Student: The target is an SCP domain-containing protein from Meloidogyne graminicola.

Target sequence: MNIKQIKYDKNVEMSAANWASKCTISHSGGKNGENLFMSSSQNLNKTAALIQACNSWWSECKAKGLQSSLILDRNEFNKGIGHCTQMAWATTTNIGCAVQRCSKSTWKTYLICQYSPPGNYLGQTIYKKGKTMFWM

Starting binder sequence: QIDPAMLFLARLLRAMGEDFRKELEEAEEEPDEEEEVEIMTLSADSNGNVTVTTRRVRVSPKSDLRMARKALEEVEKEEEE

In silico complex, binder last:
């Protein structure tokens, strides 16, 4: 019955942009959930980067599926689905993303999306059956 | 039915600004050339355990942008209903 709506949040975007500007291969360690995508392509435009990131992240669920309980336990997370589970995380209400060029790095294009509140709590349910994905 | 990744993308494109949309519109005038690139993605759980994946993929930037445009059209059509 409840339809999740997620808001694009300029403050979360700023947080993602601040971290992306450091061109560091690591999670920020902050309070937001975070999906990272990096490409070695020298000519990747920012919209293409966003497309490739979303495809790469969601491909985890397409290839490996979610267990029927929808609980993100350690075995489930170890399947390598942490990007798509954050994308689908029902209690996350805000998202913001940034694209950064990192010319001195092997990874020329960084794309970061941050999520608030964070998802991927082990032992918790990703979303409840019978409810739509957060952007549907 | 729209692929969930493309629905997610379409909502981001509507929210992030006109310059993303302009790139999408302008891509139709470029040749469709495939490229091999390396990508790295990182994910973390609530305890800070990180999974890192590095892959080599063939990408077609123009084909990708075409799919994004189709997804935007579908999202706009659904909102009119």
């Amino acid at each position: 019955m409840n339809i999740k709506q997620i808001k694009y949040d300029k403050n979360v975007e700023m947080s993602a942009a601040n971290w992306a500007s450091k061109c560091t291969i690591s999670h920020s360690g902050g309070k937001n959930g975070e999906n990272l995508f990096m490409s070695s392509s020298q000519n990747l435009n920012k919209t293409a980067a966003l497309i490739q990131a979303c495809n790469s992240w969601w491909s985890e669920c397409k290839a490996k599926g979610l267990q029927s309980s929808l609980i993100l336990d350690r075995n489930e997370f170890n399947k390598g689905i942490g990007h798509c589970t954050q994308m689908a995380w029902a209690t996350t209400t805000n998202i913001g993303c940034a694209v950064q060029r990192c010319s001195k790095s092997t990874w020329k294009t960084y794309l970061i999306c941050q999520y608030s509140p964070p998802g991927n709590y082990l032992g918790q349910t990703i979303y409840k059956k019978g409810k739509t994905m957060f952007w549907m | 039915q729209i692929d969930p990744a493309m629905l997610f993308l379409a909502r981001l494109l509507r929210a992030m600004g006109e310059d993303f949309r302009k790139e999408l519109e302008e891509a139709e005038e470029e040749p469709d050339e495939e490229e091999e690139v390396e990508i790295m993605t990182l994910s973390a759980d609530s305890n800070g355990n990180v999974t890192v994946t590095t892959r080599r993929v063939r990408v077609s930037p123009k084909s990708d942008l075409r799919m994004a445009r189709k997804a935007l059209e579908e999202v706009e059509k659904e909102e009119e209903e």

Tutor: All structures and binding effects discussed here are computed predictions, not laboratory measurements.

Student: What happens in the first round, with binder edits L9A and T51R?

Tutor: The pair is predicted to improve binding and becomes the baseline. In helix 1, the smaller A9 gives up target L50 but still touches I51 and C54. In strand 2, T51 only grazes target F77, whereas the long arginine reaches G80 and hydrogen-bonds to the N78 backbone. That reach may help, though neither edit is tested alone.

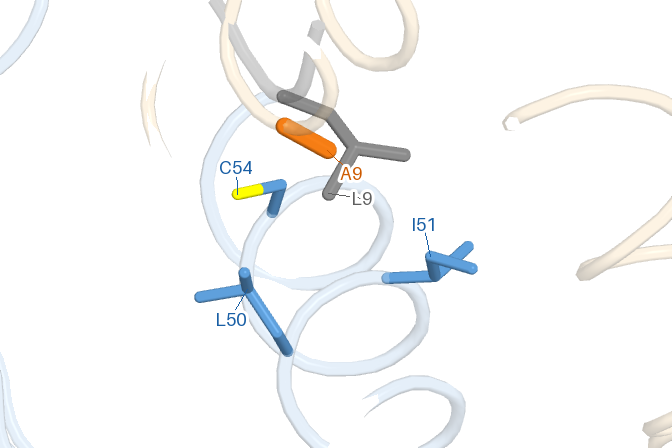
L9A beside target L50, I51 and C54, with the old side chain gray, the new one orange and target residues blue. In every panel, a dashed line is a polar contact in that particular model; the text counts only contacts that most of the models share.

Student: How about L13W with E38K?

Tutor: Predicted binding is about the same, so the baseline stays. In helix 1, tryptophan meets the same target residues as leucine, T47 and L50. In strand 1, position 38 stays against target W107 despite the charge reversal, while its backbone pairing shifts from target S40 to M38.

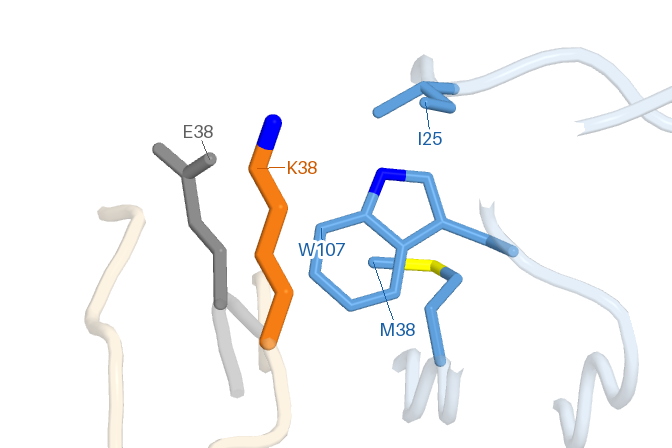
E38K near target I25, M38 and W107, with the old binder laid onto the new pose.

Student: What does the loop edit N47E do?

Tutor: It leaves predicted binding essentially unchanged and is not kept. Asparagine only brushes target R74 and L122, while glutamate forms a salt bridge with the first and rests against the second. The new contacts bring no clear benefit, perhaps because pairing the charges costs them favorable interactions with water.

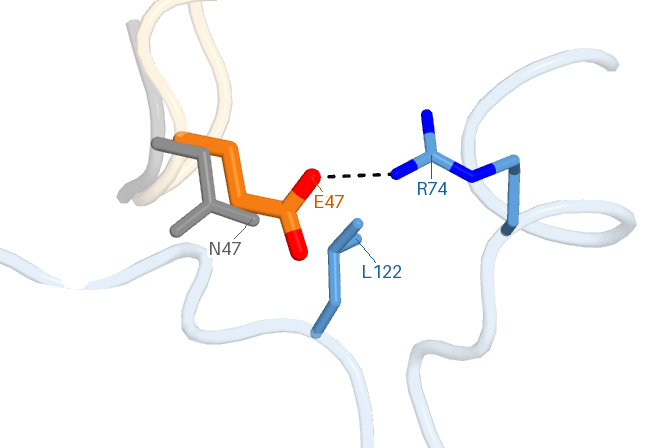
N47E with target R74 and L122.

Student: And M16S together with E35D?

Tutor: No real change in binding is predicted, and the baseline holds. In helix 1, methionine touches target Y8, L50 and C97; serine retains only Y8 and adds a backbone hydrogen bond to K10. In strand 1, the shorter aspartate loses the hydrogen bond to target S41. Binder F20 picks up target L50 and C97, which may compensate.

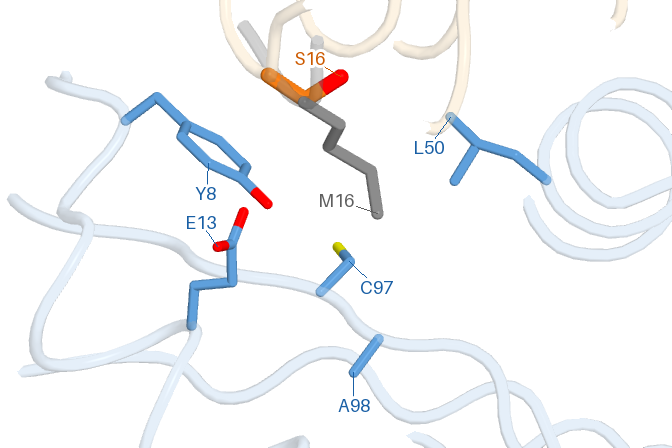
M16S among target Y8, E13, L50, C97 and A98.

Student: What comes of F8E and L65I?

Tutor: This round is predicted to impair binding, so both are dropped. F8, in helix 1, sits among target C54, M87, I95, F134 and W135. Glutamate keeps the first two and hydrogen-bonds to target Y115, but a charge probably suits this nonpolar pocket poorly. In helix 3, isoleucine loses target T47 and most of leucine's contact with I51, so either edit could contribute.

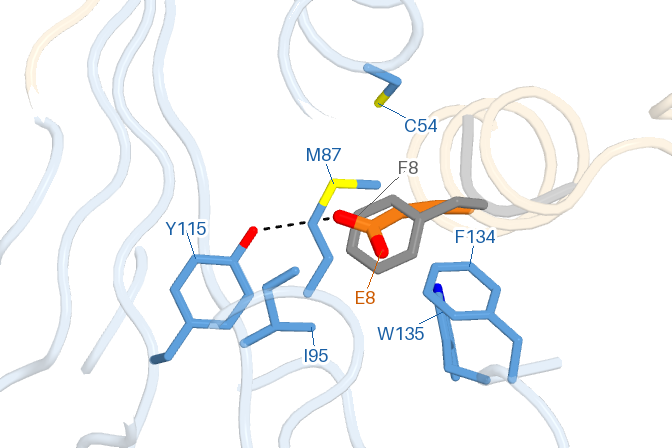
F8E with target C54, M87, I95, Y115, F134 and W135.

Student: How do L42M and L65Q fare?

Tutor: They have little effect on predicted binding and are not adopted. In strand 1, methionine preserves leucine's contacts with target S26, H27 and L36 and the backbone bonds to L36 and H83, while adding I25 and M38. Binder Q65 stays against target I51 but lets go of T47.

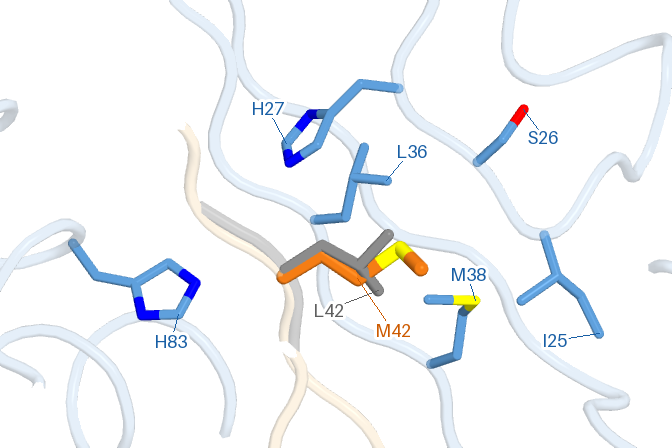
L42M with target I25, S26, H27, L36, M38 and H83.

Student: What about M40V by itself?

Tutor: Binding is predicted to stay level, so the baseline keeps methionine. Valine no longer reaches target I25, but it retains M38 and W107, including the backbone pairing with M38. Valine generally suits strands, and binder L42 takes over the contact with target I25, which may explain the tolerance.

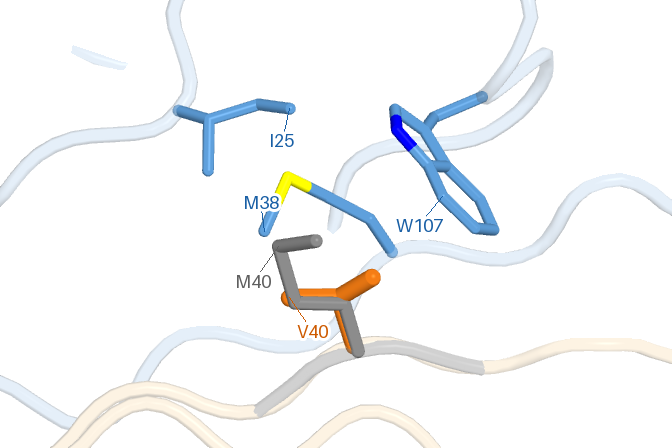
M40V beside target I25, M38 and W107.

Student: Suppose the edits are A44K and L65Q?

Tutor: Together they are predicted to improve binding, and both enter the baseline. In strand 1, lysine keeps alanine's contact with target H27 and its backbone bond to N120. It also extends along target G33 and hydrogen-bonds to the N32 backbone, a natural partner for its amino group. Binder Q65 again keeps target I51 and loses T47. Since the earlier pair containing L65Q makes no difference, lysine is the likelier contributor, though it is not isolated.

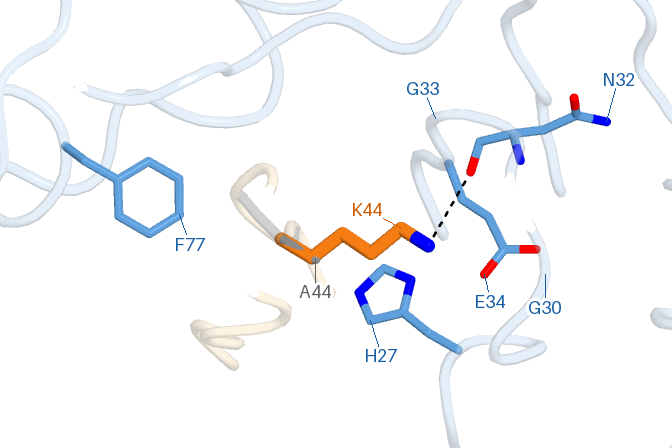
A44K near target H27, G30, N32, G33, E34 and F77.

Student: Where do S43A and V59I lead?

Tutor: To much the same predicted binding, so neither is retained. In strand 1, alanine still lies against target G82 and H83, keeping the backbone bond to H83 but losing the one to H27. In strand 2, isoleucine touches target Q52 just as valine does. The serine hydroxyl appears dispensable.

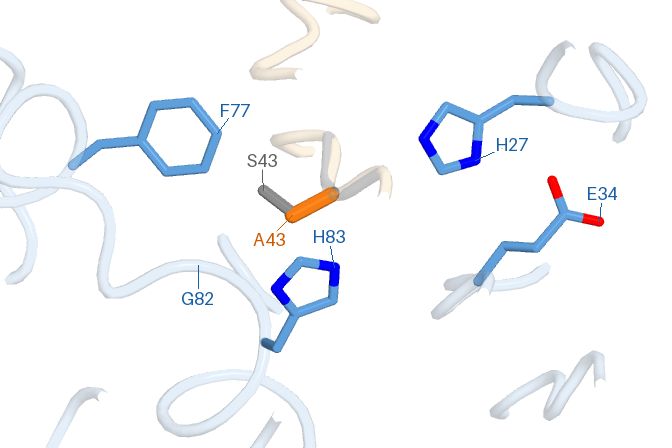
S43A with target H27, E34, F77, G82 and H83.

Student: What is the result of L7F with N49G?

Tutor: The prediction for binding hardly moves, and the baseline stands. L7 in helix 1 only skims target W135, and phenylalanine finds no lasting partner. Position 49 in strand 2 has marginal contact with target F77 either way. Both seem peripheral.

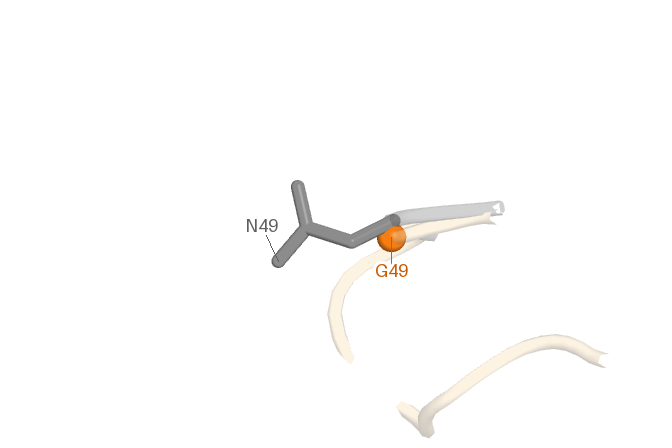
N49G, with no target residue close enough to be drawn.

Student: And the single edit F20L?

Tutor: F20L is predicted to improve binding and is carried forward. In helix 2, leucine keeps the contact with target K46 and the backbone bond to T47, but gives up L50 and V99. Elsewhere, binder P61 gains target L44, while binder L13 loses target T47. The smaller side chain may let the helices settle more comfortably, but the contacts alone do not explain the gain.

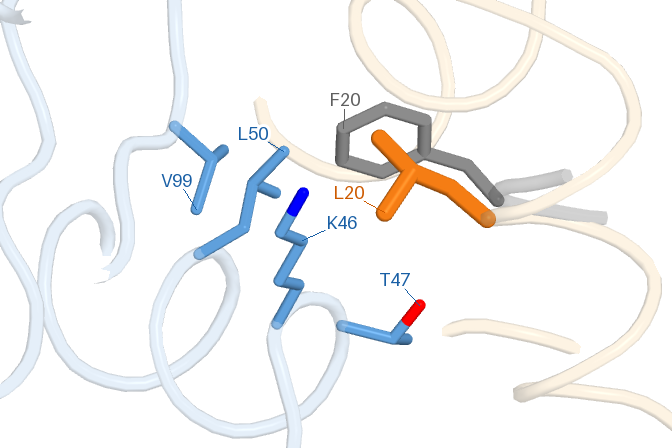
F20L beside target K46, T47, L50 and V99.

Student: What follows from L12P and V50I?

Tutor: They are predicted to impair binding severely and are discarded. Proline keeps leucine's contacts with target Y8, L50 and C97 but loses W135, and binder F8 loses target C54, I95 and W135. Proline lacks the backbone hydrogen that a helix needs, so it plausibly distorts helix 1. Position 50 in strand 2 touches target H27 before and after, making it the weaker suspect.

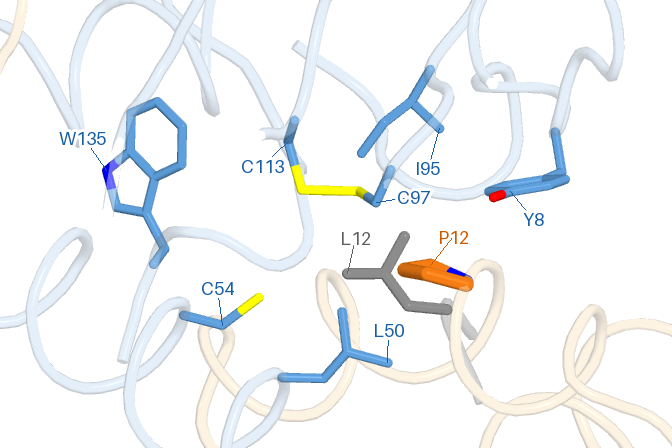
L12P among target Y8, L50, C54, I95, C97, C113 and W135.

Student: How does the round with S46D and A71I go?

Tutor: It is predicted to impair binding greatly, leaving the baseline in place. In the binder's loop, S46 pairs its backbone with target N120 and leans on Y121; aspartate keeps only the Y121 contact. In helix 3, A71 has no stable target contact, and isoleucine just grazes target I51. This round cannot separate the two effects.

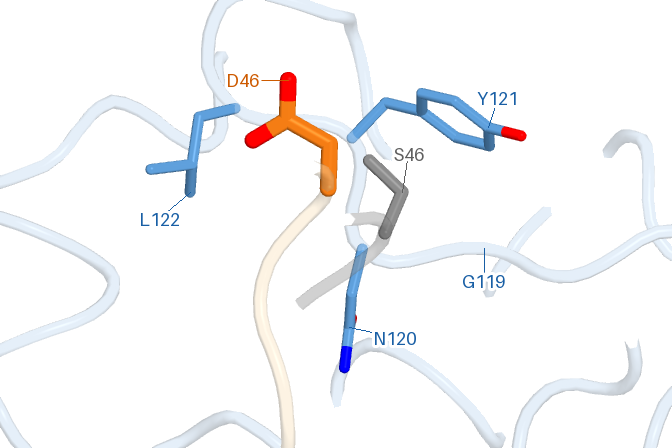
S46D with target G119, N120, Y121 and L122.

Student: What if S46D comes with A5L instead?

Tutor: That combination is also predicted to impair binding sharply and is rejected. In helix 1, leucine adds target C54, N55 and W135 to alanine's contact with W58. However, binder P4 loses target W58 and M136, and binder D3 loses its salt bridge to target K62, which suggests crowding. Here binder D46 keeps target Y121 and the N120 pairing, and even bonds to the L122 backbone. S46D is the shared suspect, perhaps through its charge, but a lost backbone bond cannot explain both rounds.

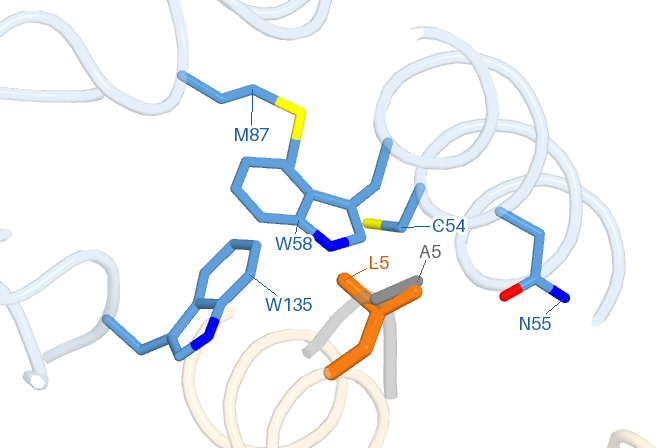
A5L near target C54, N55, W58, M87 and W135.

Student: What do F8A and L24Q do?

Tutor: The pair is predicted to impair binding by a wide margin, so neither stays. Binder F8 touches target C54, M87, I95, W135 and M136, whereas alanine reaches only W135, probably leaving the pocket unfilled. In helix 2, glutamine largely gives up leucine's contact with target T47. Both rounds that replace F8 point toward a need for nonpolar bulk, though each includes another edit.

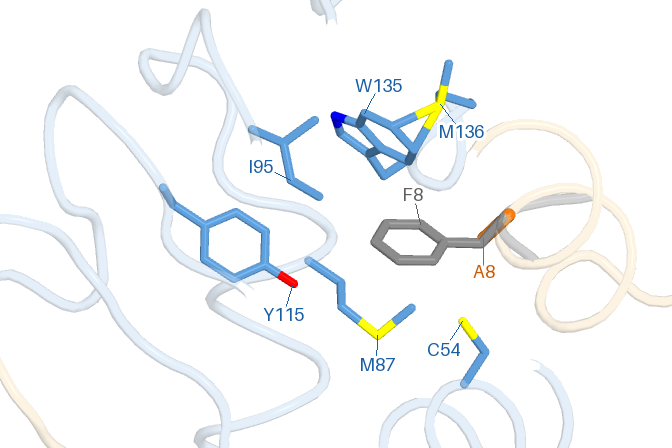
F8A with target C54, M87, I95, Y115, W135 and M136.

Student: How does L42M behave alone?

Tutor: It is neutral for predicted binding, and leucine remains. Methionine again adds target I25 and M38 while preserving the backbone bonds to L36 and H83. Leucine apparently covers this patch well enough already.

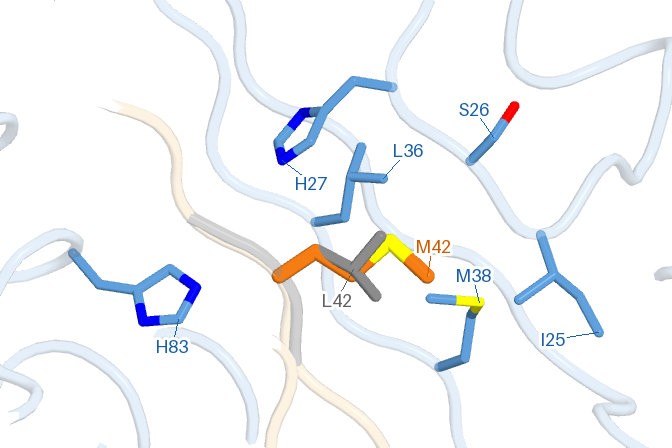
L42M beside target I25, S26, H27, L36, M38 and H83.

Student: And M16F with N49Q?

Tutor: These edits are predicted to impair binding and are set aside. Phenylalanine keeps methionine's contacts with target Y8, L50, C97 and A98 and adds V99, but binder L12 loses target Y8. Binder Q49 trades a faint touch on target F77 for a hydrogen bond to R74. The rigid ring may displace its helix neighbor, although the contacts do not settle which edit is responsible.

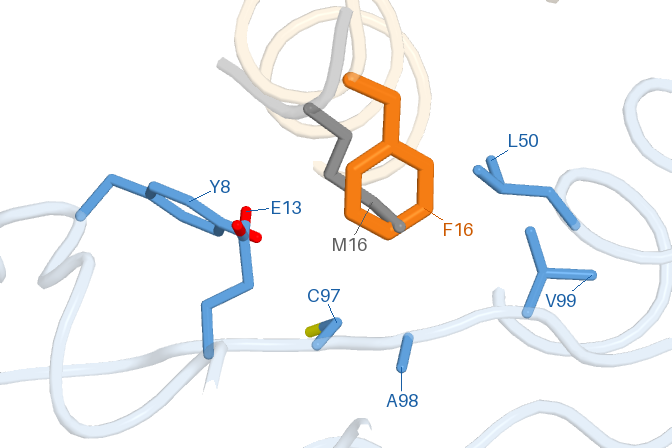
M16F among target Y8, E13, L50, C97, A98 and V99.

Student: Which design comes out best overall?

Tutor: The one carrying L9A, F20L, A44K, T51R and L65Q. Together these edits are predicted to improve binding greatly over the start, and the interface is modelled with confidence.

Final sequence: QIDPAMLFAARLLRAMGEDLRKELEEAEEEPDEEEEVEIMTLSKDSNGNVRVTTRRVRVSPKSDQRMARKALEEVEKEEEE

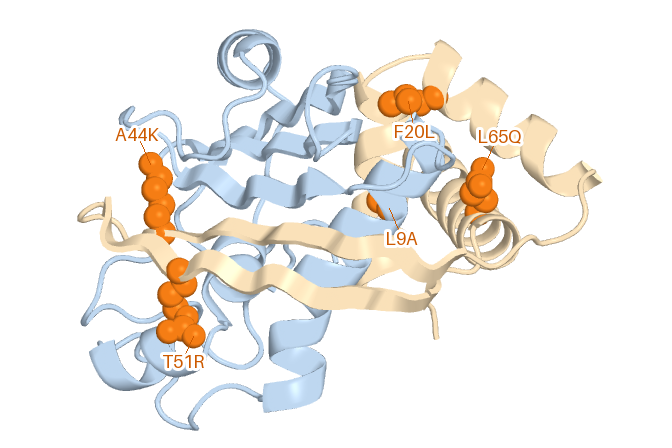
The whole final complex, with the target pale blue, the binder pale orange and side chains that differ from the start as orange spheres.

Student: So what does this target want from a binder?

Tutor: The predictions favor two main contact surfaces. One is an unbroken helix 1 with a nonpolar face: aromatic F8 among target C54, M87, I95 and W135, and L12 against target Y8, L50 and C97. Small alanines at binder positions 5 and 9 and a flexible methionine at 16 accompany them. Nearby in helix 2, leucine is preferred to phenylalanine at 20, the only gain traced to a single edit.

The other is strand 1, where binder positions 38, 40 and 42 pair their backbones with target S40, M38 and L36. Side chains there have some latitude, with methionine or valine at 40 and leucine or methionine at 42. The favored design also has long, positively charged residues at binder positions 44 and 51 that reach the backbone of target loops, and it keeps S46 beside target N120 and Y121.

With the caution that they come from paired edits, the predictions argue against a charged or tiny residue at binder position 8, proline at 12 and aspartate at 46, and less clearly against extra bulk at 5 or 16. Added contacts alone are no reliable sign of better predicted binding.